# A nanobody against the toxin RelE

An arginine on a strand near the N-terminus of RelE, an addiction module toxin from Alphaproteobacteria, sits at the centre of the site addressed here. A second arginine lies along the same strand, and nearby helices supply nonpolar surface.

Target sequence: MPWRVRFEERAKKDMKRIGSVDRERIARFIRDRIVNRSDPREIGEALAGPFSGYWKYRIGDYRIIAAIEDEVVTVVVVRIGNRREVYR

Starting nanobody (VHH): QVQLVESGGGLVQAGGSLRLSCAASGFTVSDASIWWYRQAPGKEREWVAAIIDVPDLIWYADSVKGRFTISRDNAKNTVYLQMNSLKPEDTAVYYCNVLAAGRGGRSEEYWGQGTQVTVSA

Predicted complex (target, then binder):
Amino acid sequence: MPWRVRFEERAKKDMKRIGSVDRERIARFIRDRIVNRSDPREIGEALAGPFSGYWKYRIGDYRIIAAIEDEVVTVVVVRIGNRREVYR
Amino acid sequence: QVQLVESGGGLVQAGGSLRLSCAASGFTVSDASIWWYRQAPGKEREWVAAIIDVPDLIWYADSVKGRFTISRDNAKNTVYLQMNSLKPEDTAVYYCNVLAAGRGGRSEEYWGQGTQVTVSA
Repeated sequence: MPWRVRFEERAKKDMKRIGSVDRERIARFIRDRIVNRSDPREIGEALAGPFSGYWKYRIGDYRIIAAIEDEVVTVVVVRIGNRREVYR
Repeated sequence: QVQLVESGGGLVQAGGSLRLSCAASGFTVSDASIWWYRQAPGKEREWVAAIIDVPDLIWYADSVKGRFTISRDNAKNTVYLQMNSLKPEDTAVYYCNVLAAGRGGRSEEYWGQGTQVTVSA
């Protein structure tokens, strides 16, 4: 079953602050690399420490921080931003 | 209680059109990620269209792009799938699926009962 995506409210706000060209690149990455793959972990990096349980994806200078919910086959995007902003 | 009721399926000749509806109660469609899936006999369920819960983000599977249009009417709390230029390979049971944040922020998933679409040659 293909993976679904939803955005937490903070990630929705993050997307709104990003310019339209970069937002389209990020949305296309999520559709093509996360939703259309059998395992979203394959292209992600598991995070440690205070972000243990989360995953990171890289798109140029942008980072996506996500949680993976296996029971509902869903990737939950929690933050999107450049490498300095995404951890705030 | 969340309920999803699909309607609008039926028998249509190739080249025809149908509009499917997914009427929702117990949540607001503008607050959720809404997916249309289909399943043909003997095949795996596949998604065909989605409105993702980031505003203005709409996706289509390549097999239906340019022929199907997903939309929502917030006043009626309903999501639509307009299906044009239908082909026999579009024959399937069509399901709407809601994916939303539940208590504590964990995702909750709901499915409708499905509506049959049959496209004859």

Numbering is sequential along each chain and follows no antibody scheme. All structures and effects come from a prediction model, and real binding may differ.

Initially, the binder's CDR3 meets these arginines, Arg6 and Arg4, while CDR2 covers target Phe7 and the helices. Each round modifies the working design, the best so far. Mutated residues belong to the binder, and their contact partners to the target.

## 1. W59E

Trp59 in CDR2 packs against the target's helical Ile30, Arg31 and Val35. Under W59E, predicted affinity goes down sharply. No reliable pose emerges, probably because a small, charged side chain cannot replace the indole on this largely nonpolar patch. Trp59 stays.

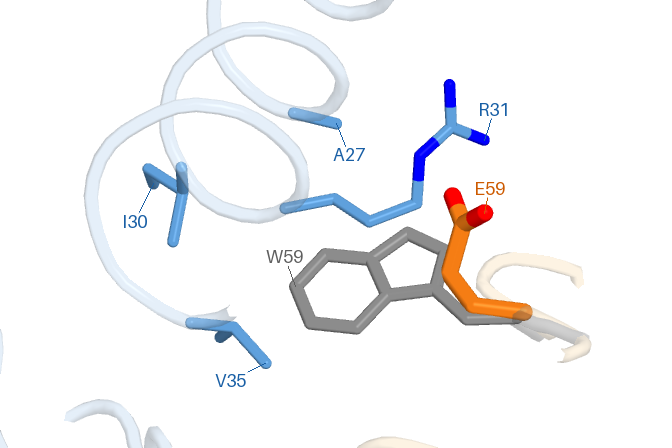
W59E (old side chain gray, new orange) is laid onto the earlier pose beside target Ile30, Arg31 and Val35 (blue). Throughout, dashed lines are the polar contacts of just the one model drawn; the description keeps to bonds found in a majority of the models.

## 2. D31G

Asp31 in CDR1 makes no persistent target contact. Upon D31G, the complex is predicted to form more readily, and the mutation is kept. Gly31 grazes Lys12, binder Tyr37 reaches target Pro2, and binder Lys65 no longer sits near the like charge of target Arg31. Glycine may let the loop settle, though the contacts give no clear cause.

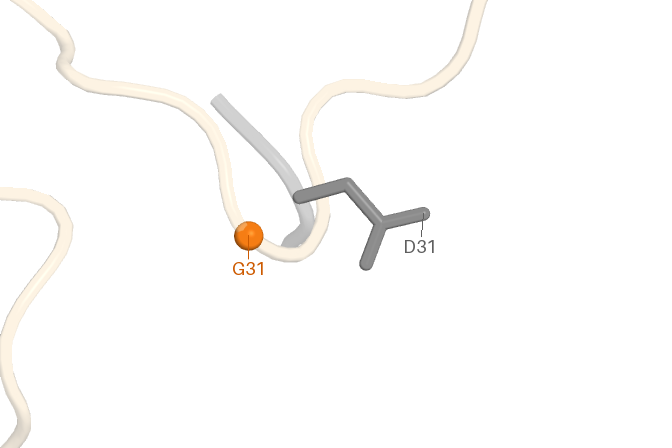
D31G is shown with no target residue close enough to draw.

## 3. N97L/A101R

In CDR3, Asn97 hydrogen-bonds to Arg4, and Ala101 brushes Arg6. N97L/A101R in the binder is expected to raise affinity, and both mutations are carried forward. Arg101 packs on Arg6 and forms a salt bridge with Glu8. Leu97 only skims Arg4, whose hydrogen bond now comes from binder Tyr37. The new charge pair plausibly helps, but neither mutation is tested alone.

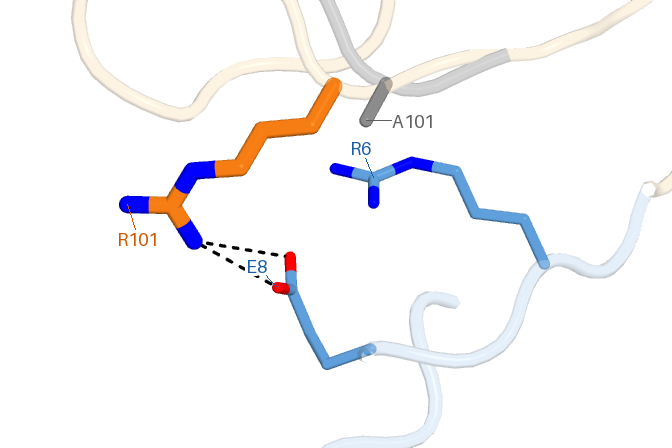
A101R is shown with target Arg6 and Glu8.

## 4. W59Y/E109D

Trp59 now rests on Val5, Arg31 and Val35, and Glu109 in CDR3 forms a salt bridge with Arg4. The modelled interaction between the target and the W59Y/E109D variant suffers, so the pair is dropped. Tyr59 misses Val5, and although Asp109 keeps the bridge, binder Tyr37 loses its bond to Arg4. Either smaller side chain could be responsible.

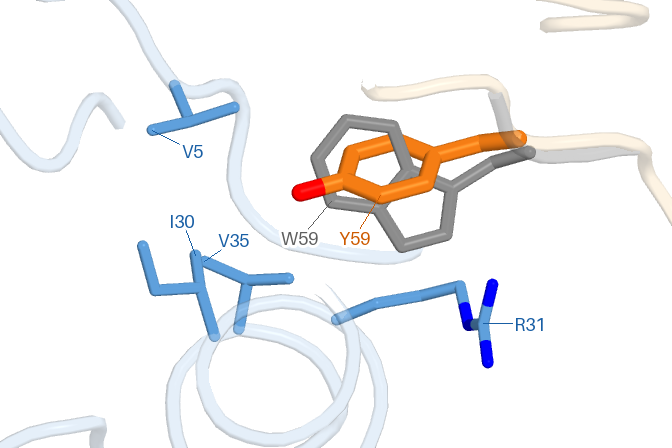
W59Y is shown with target Val5, Ile30, Arg31 and Val35.

## 5. L99R

Leu99 in CDR3 lies against Arg4 and Arg6. Once L99R is in the sequence, predicted affinity is far lower, and no dependable pose remains. Leucine can pack on the arginines' aliphatic stems, whereas another arginine presumably brings crowding and repulsion. Leu99 is retained.

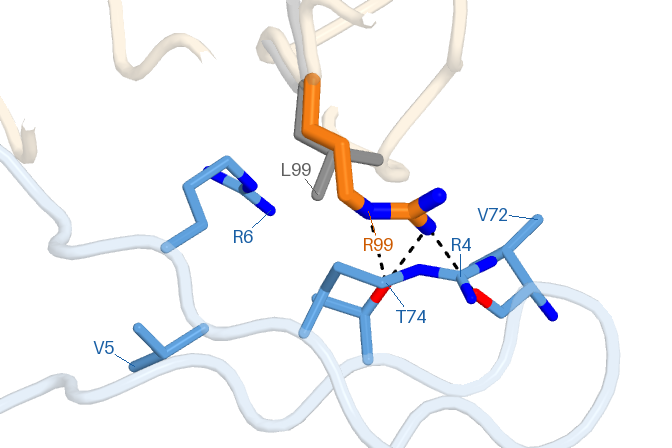
L99R is shown with target Arg4, Val5 and Arg6.

## 6. S33L/L57M

Ser33 in CDR1 hydrogen-bonds to the Val5 backbone and packs on Arg6, while Leu57 in CDR2 contacts Phe7 and Ala27. Under S33L/L57M, computed affinity goes down steeply, and neither mutation is kept. Met57 preserves leucine's partners, but Leu33 merely packs on Val5. The missing hydroxyl is the likelier, though unproven, cause.

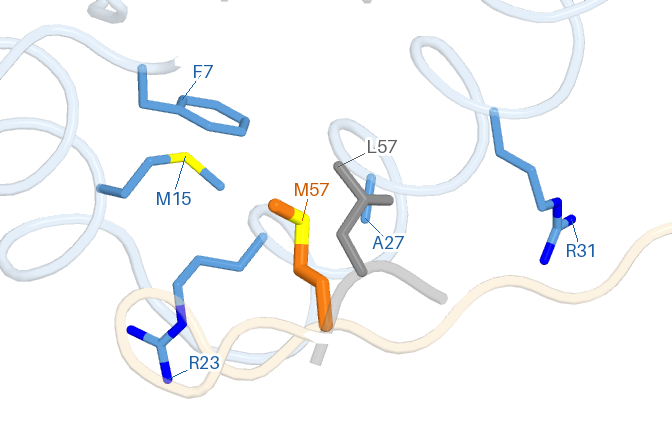
L57M is shown with target Phe7 and Ala27.

## 7. L99Y/G105V

Leu99 packs on both strand arginines, and Gly105 in CDR3 bonds to Arg6 through its backbone. Upon L99Y/G105V, the complex is predicted to form much less readily, and the variant is discarded. No credible pose is found. Tyrosine may crowd the arginines, or valine may restrict a loop that relies on glycine's flexibility.

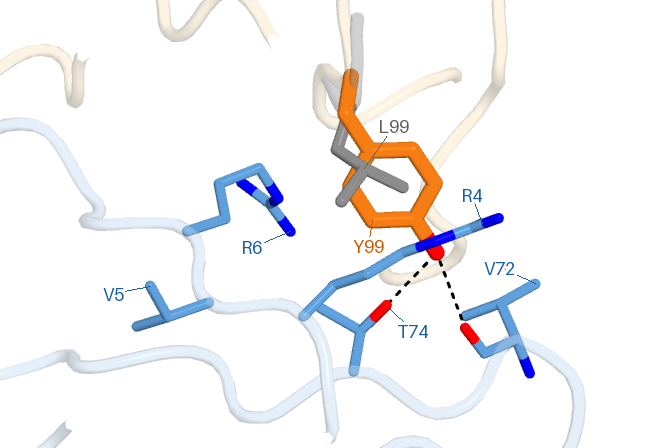
L99Y is shown with target Arg4, Val5 and Arg6.

## 8. G31L/L57D

Gly31 now makes a backbone hydrogen bond to Lys12, and Leu57 touches Phe7 and Ala27. G31L/L57D in the binder is expected to lower affinity greatly and is set aside. The binding pose becomes uncertain. A carboxylate against nonpolar residues could be costly, as could stiffening CDR1.

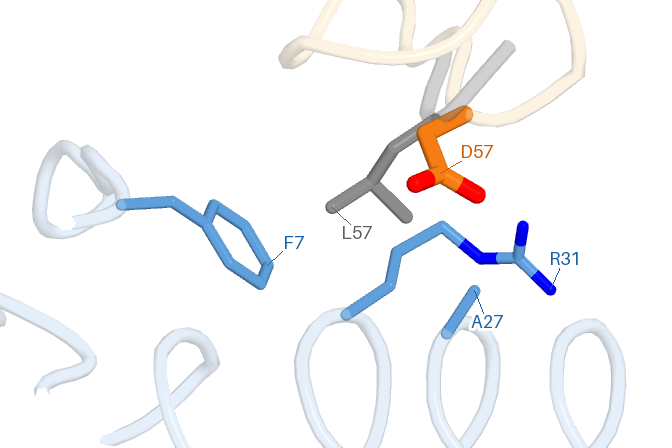
L57D is laid onto the earlier pose beside target Phe7, Ala27 and Arg31.

## 9. S33W/V54F

Ser33 bonds to the Val5 backbone, and Val54 in CDR2 packs on Phe7 and Met15. The predicted interaction between the target and the S33W/V54F variant suffers, leaving the working design unchanged. Trp33 reaches Val5, Phe7 and Ile30, and Phe54 adds Lys12, but the hydrogen bonds from binder positions 31 and 33 disappear. Extra packing apparently fails to repay their loss.

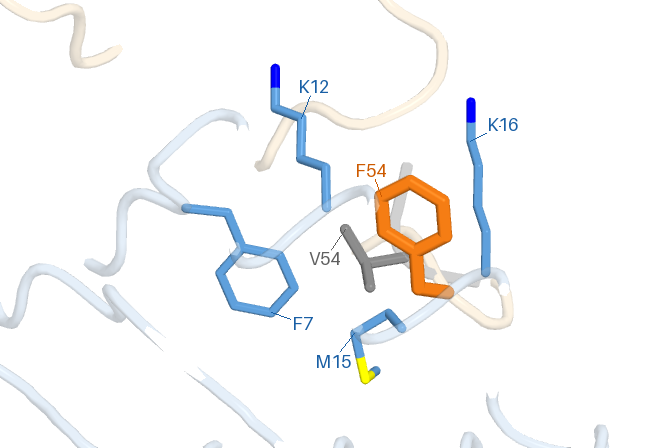
V54F is shown with target Phe7, Lys12 and Met15.

## 10. L57Y/R101F

Leu57 contacts Phe7 and Ala27, while Arg101 packs on Arg6 and pairs with Glu8. Once L57Y/R101F is in the sequence, expected affinity is lower, so both mutations are dropped. Tyr57 leaves Phe7 and bonds to the backbone of Arg23 and Glu24. Phe101 keeps both neighbours but cannot form the salt bridge, which may outweigh those new bonds.

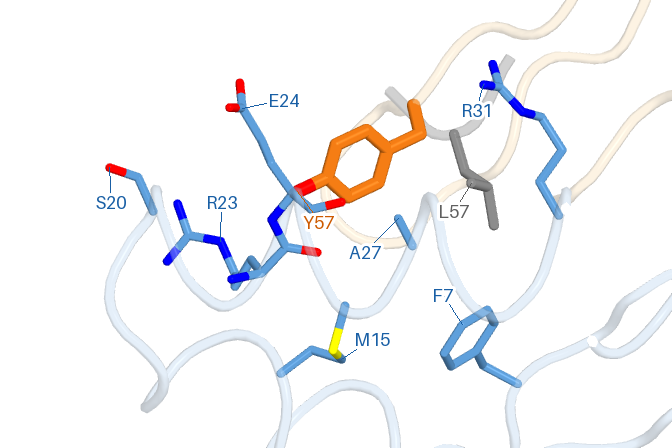
L57Y is shown with target Phe7, Arg23, Glu24 and Ala27.

## 11. V54Y/L99Y

Val54 sits against Phe7 and Met15, and Leu99 against Arg4 and Arg6. Under V54Y/L99Y, predicted affinity goes down markedly, and the working design stands. As with the previous Tyr99 variant, no convincing pose appears. This suggests limited room at position 99, although tyrosine is never tested there alone.

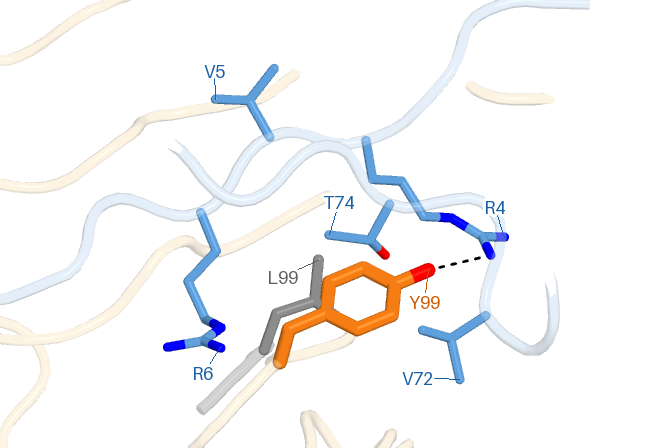
L99Y is shown with target Arg4, Arg6 and Thr74.

## 12. S33T/E109D

Ser33 engages the Val5 backbone and Arg6, while Glu109 pairs with Arg4. Upon S33T/E109D, the modelled complex forms less readily, and the pair is rejected. Thr33 retains a hydroxyl yet loses the hydrogen bond, perhaps because its methyl group does not fit. Asp109 keeps its salt bridge, but binder Tyr37 again loses its bond to Arg4, so the blame may be shared.

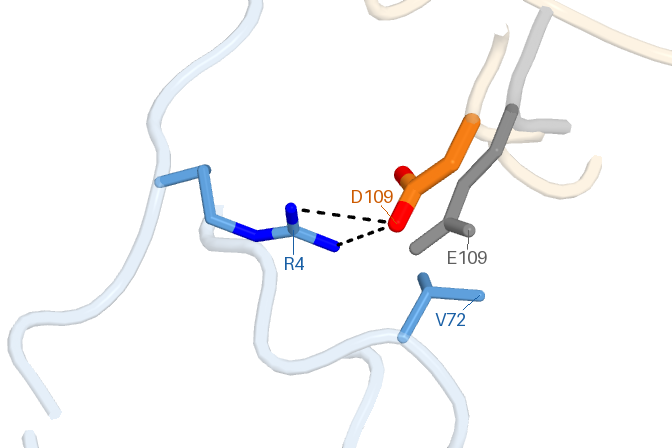
E109D is shown with target Arg4 and Val72.

## 13. L99W/E109W

Leu99 and Glu109 both meet Arg4, through packing and charge respectively. L99W/E109W in the binder is expected to lower affinity severely and is not adopted. The variant cannot be placed reliably, probably because two indoles overfill the space around the strand arginines.

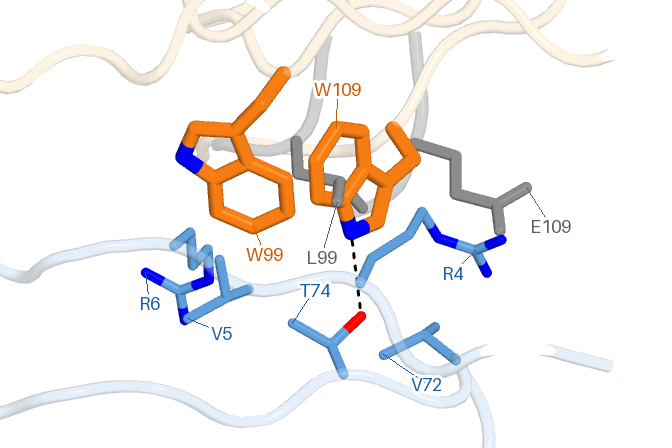
L99W/E109W is shown with target Arg4, Arg6, Val72 and Thr74.

## 14. L57A/S107T

Leu57 packs on Phe7 and Ala27, while Ser107 in CDR3 hydrogen-bonds to Arg6 and Glu69. The computed interaction between the target and the L57A/S107T variant benefits, making it the working design. Thr107 preserves those bonds and adds packing on Val72. Ala57 only grazes Ala27, while binder Asp53 now packs on Phe7. Threonine's methyl group may help, as may a trimmer CDR2.

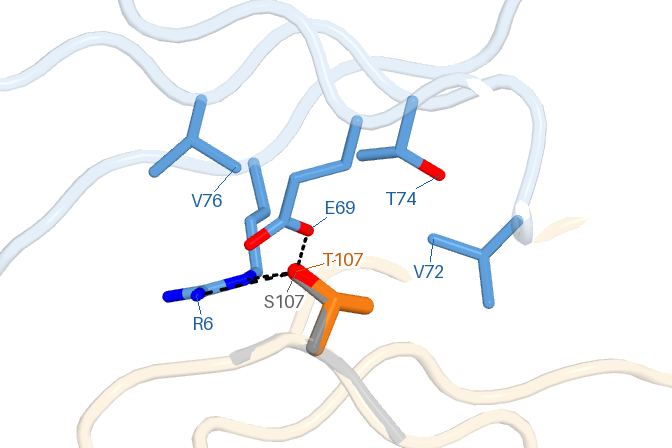
S107T is shown with target Arg6, Glu69 and Val72.

## 15. E109T

Glu109 pairs with Arg4 and now also touches Val72. Once E109T is in the sequence, predicted affinity is essentially unchanged, and the working design keeps glutamate. Thr109 holds the Val72 contact without the salt bridge, suggesting that this charge pair contributes little overall.

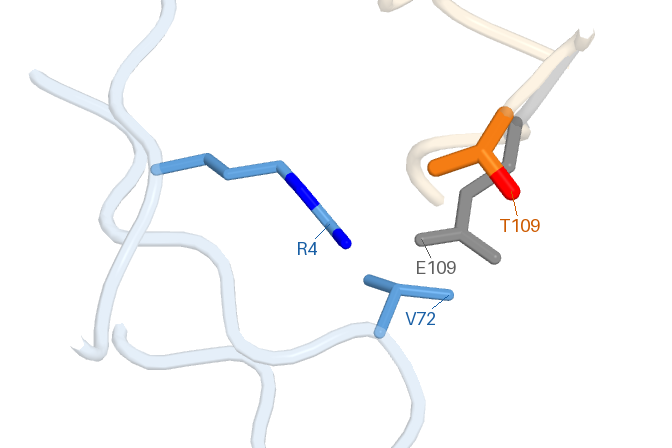
E109T is shown with target Arg4 and Val72.

## 16. L97E/T107R

Leu97 packs on Arg4, and Thr107 engages Arg6, Glu69 and Val72. Under L97E/T107R, expected affinity goes down substantially, and the variant is discarded. No trustworthy pose results, although each new charge has an opposite one nearby. Arg107 may disrupt the compact hydrogen-bond network, or Glu97 may be costly to bury.

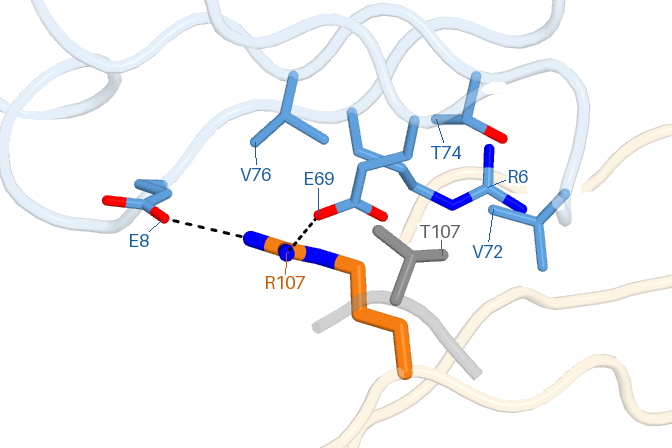
T107R is shown with target Arg6, Glu69 and Val72.

## What RelE asks of a binder

The best design carries D31G/L57A/N97L/A101R/S107T. Its interface is confidently modelled, and it is predicted to bind far better than the starting nanobody.

Final sequence: QVQLVESGGGLVQAGGSLRLSCAASGFTVSGASIWWYRQAPGKEREWVAAIIDVPDAIWYADSVKGRFTISRDNAKNTVYLQMNSLKPEDTAVYYCLVLARGRGGRTEEYWGQGTQVTVSA

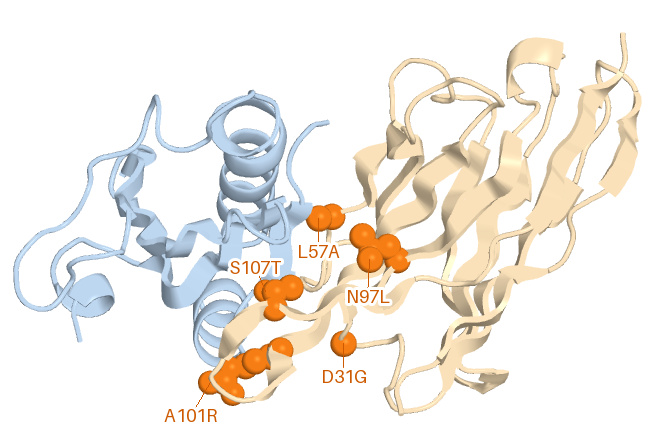
The final complex shows the target in pale blue, the binder in pale orange and the changed side chains as orange spheres.

The predictions favor a close fit along the target strand from Arg4 to Phe7. On the binder, this means serine at 33 to bond with the Val5 backbone, leucine at 99 against the arginines, and a small hydroxyl residue at 107 linking Arg6 and Glu69. Glycines at 31 and 105 offer backbone hydrogen bonds, and tryptophan at 59 covers Met1, Val5 and Arg31. Val54 suits the nonpolar Phe7 and Met15, while position 57 can be as small as alanine.

Favored designs also pair binder Arg101 with Glu8, Asp53 with Lys12 and Asp56 with Arg23, whereas the bridge from Glu109 appears dispensable. The predictions argue against positive charge at 99, acid at 59 and, less directly, bulk at 33 or 99. Evidence for most other positions comes from paired mutations or contacts alone and is less certain.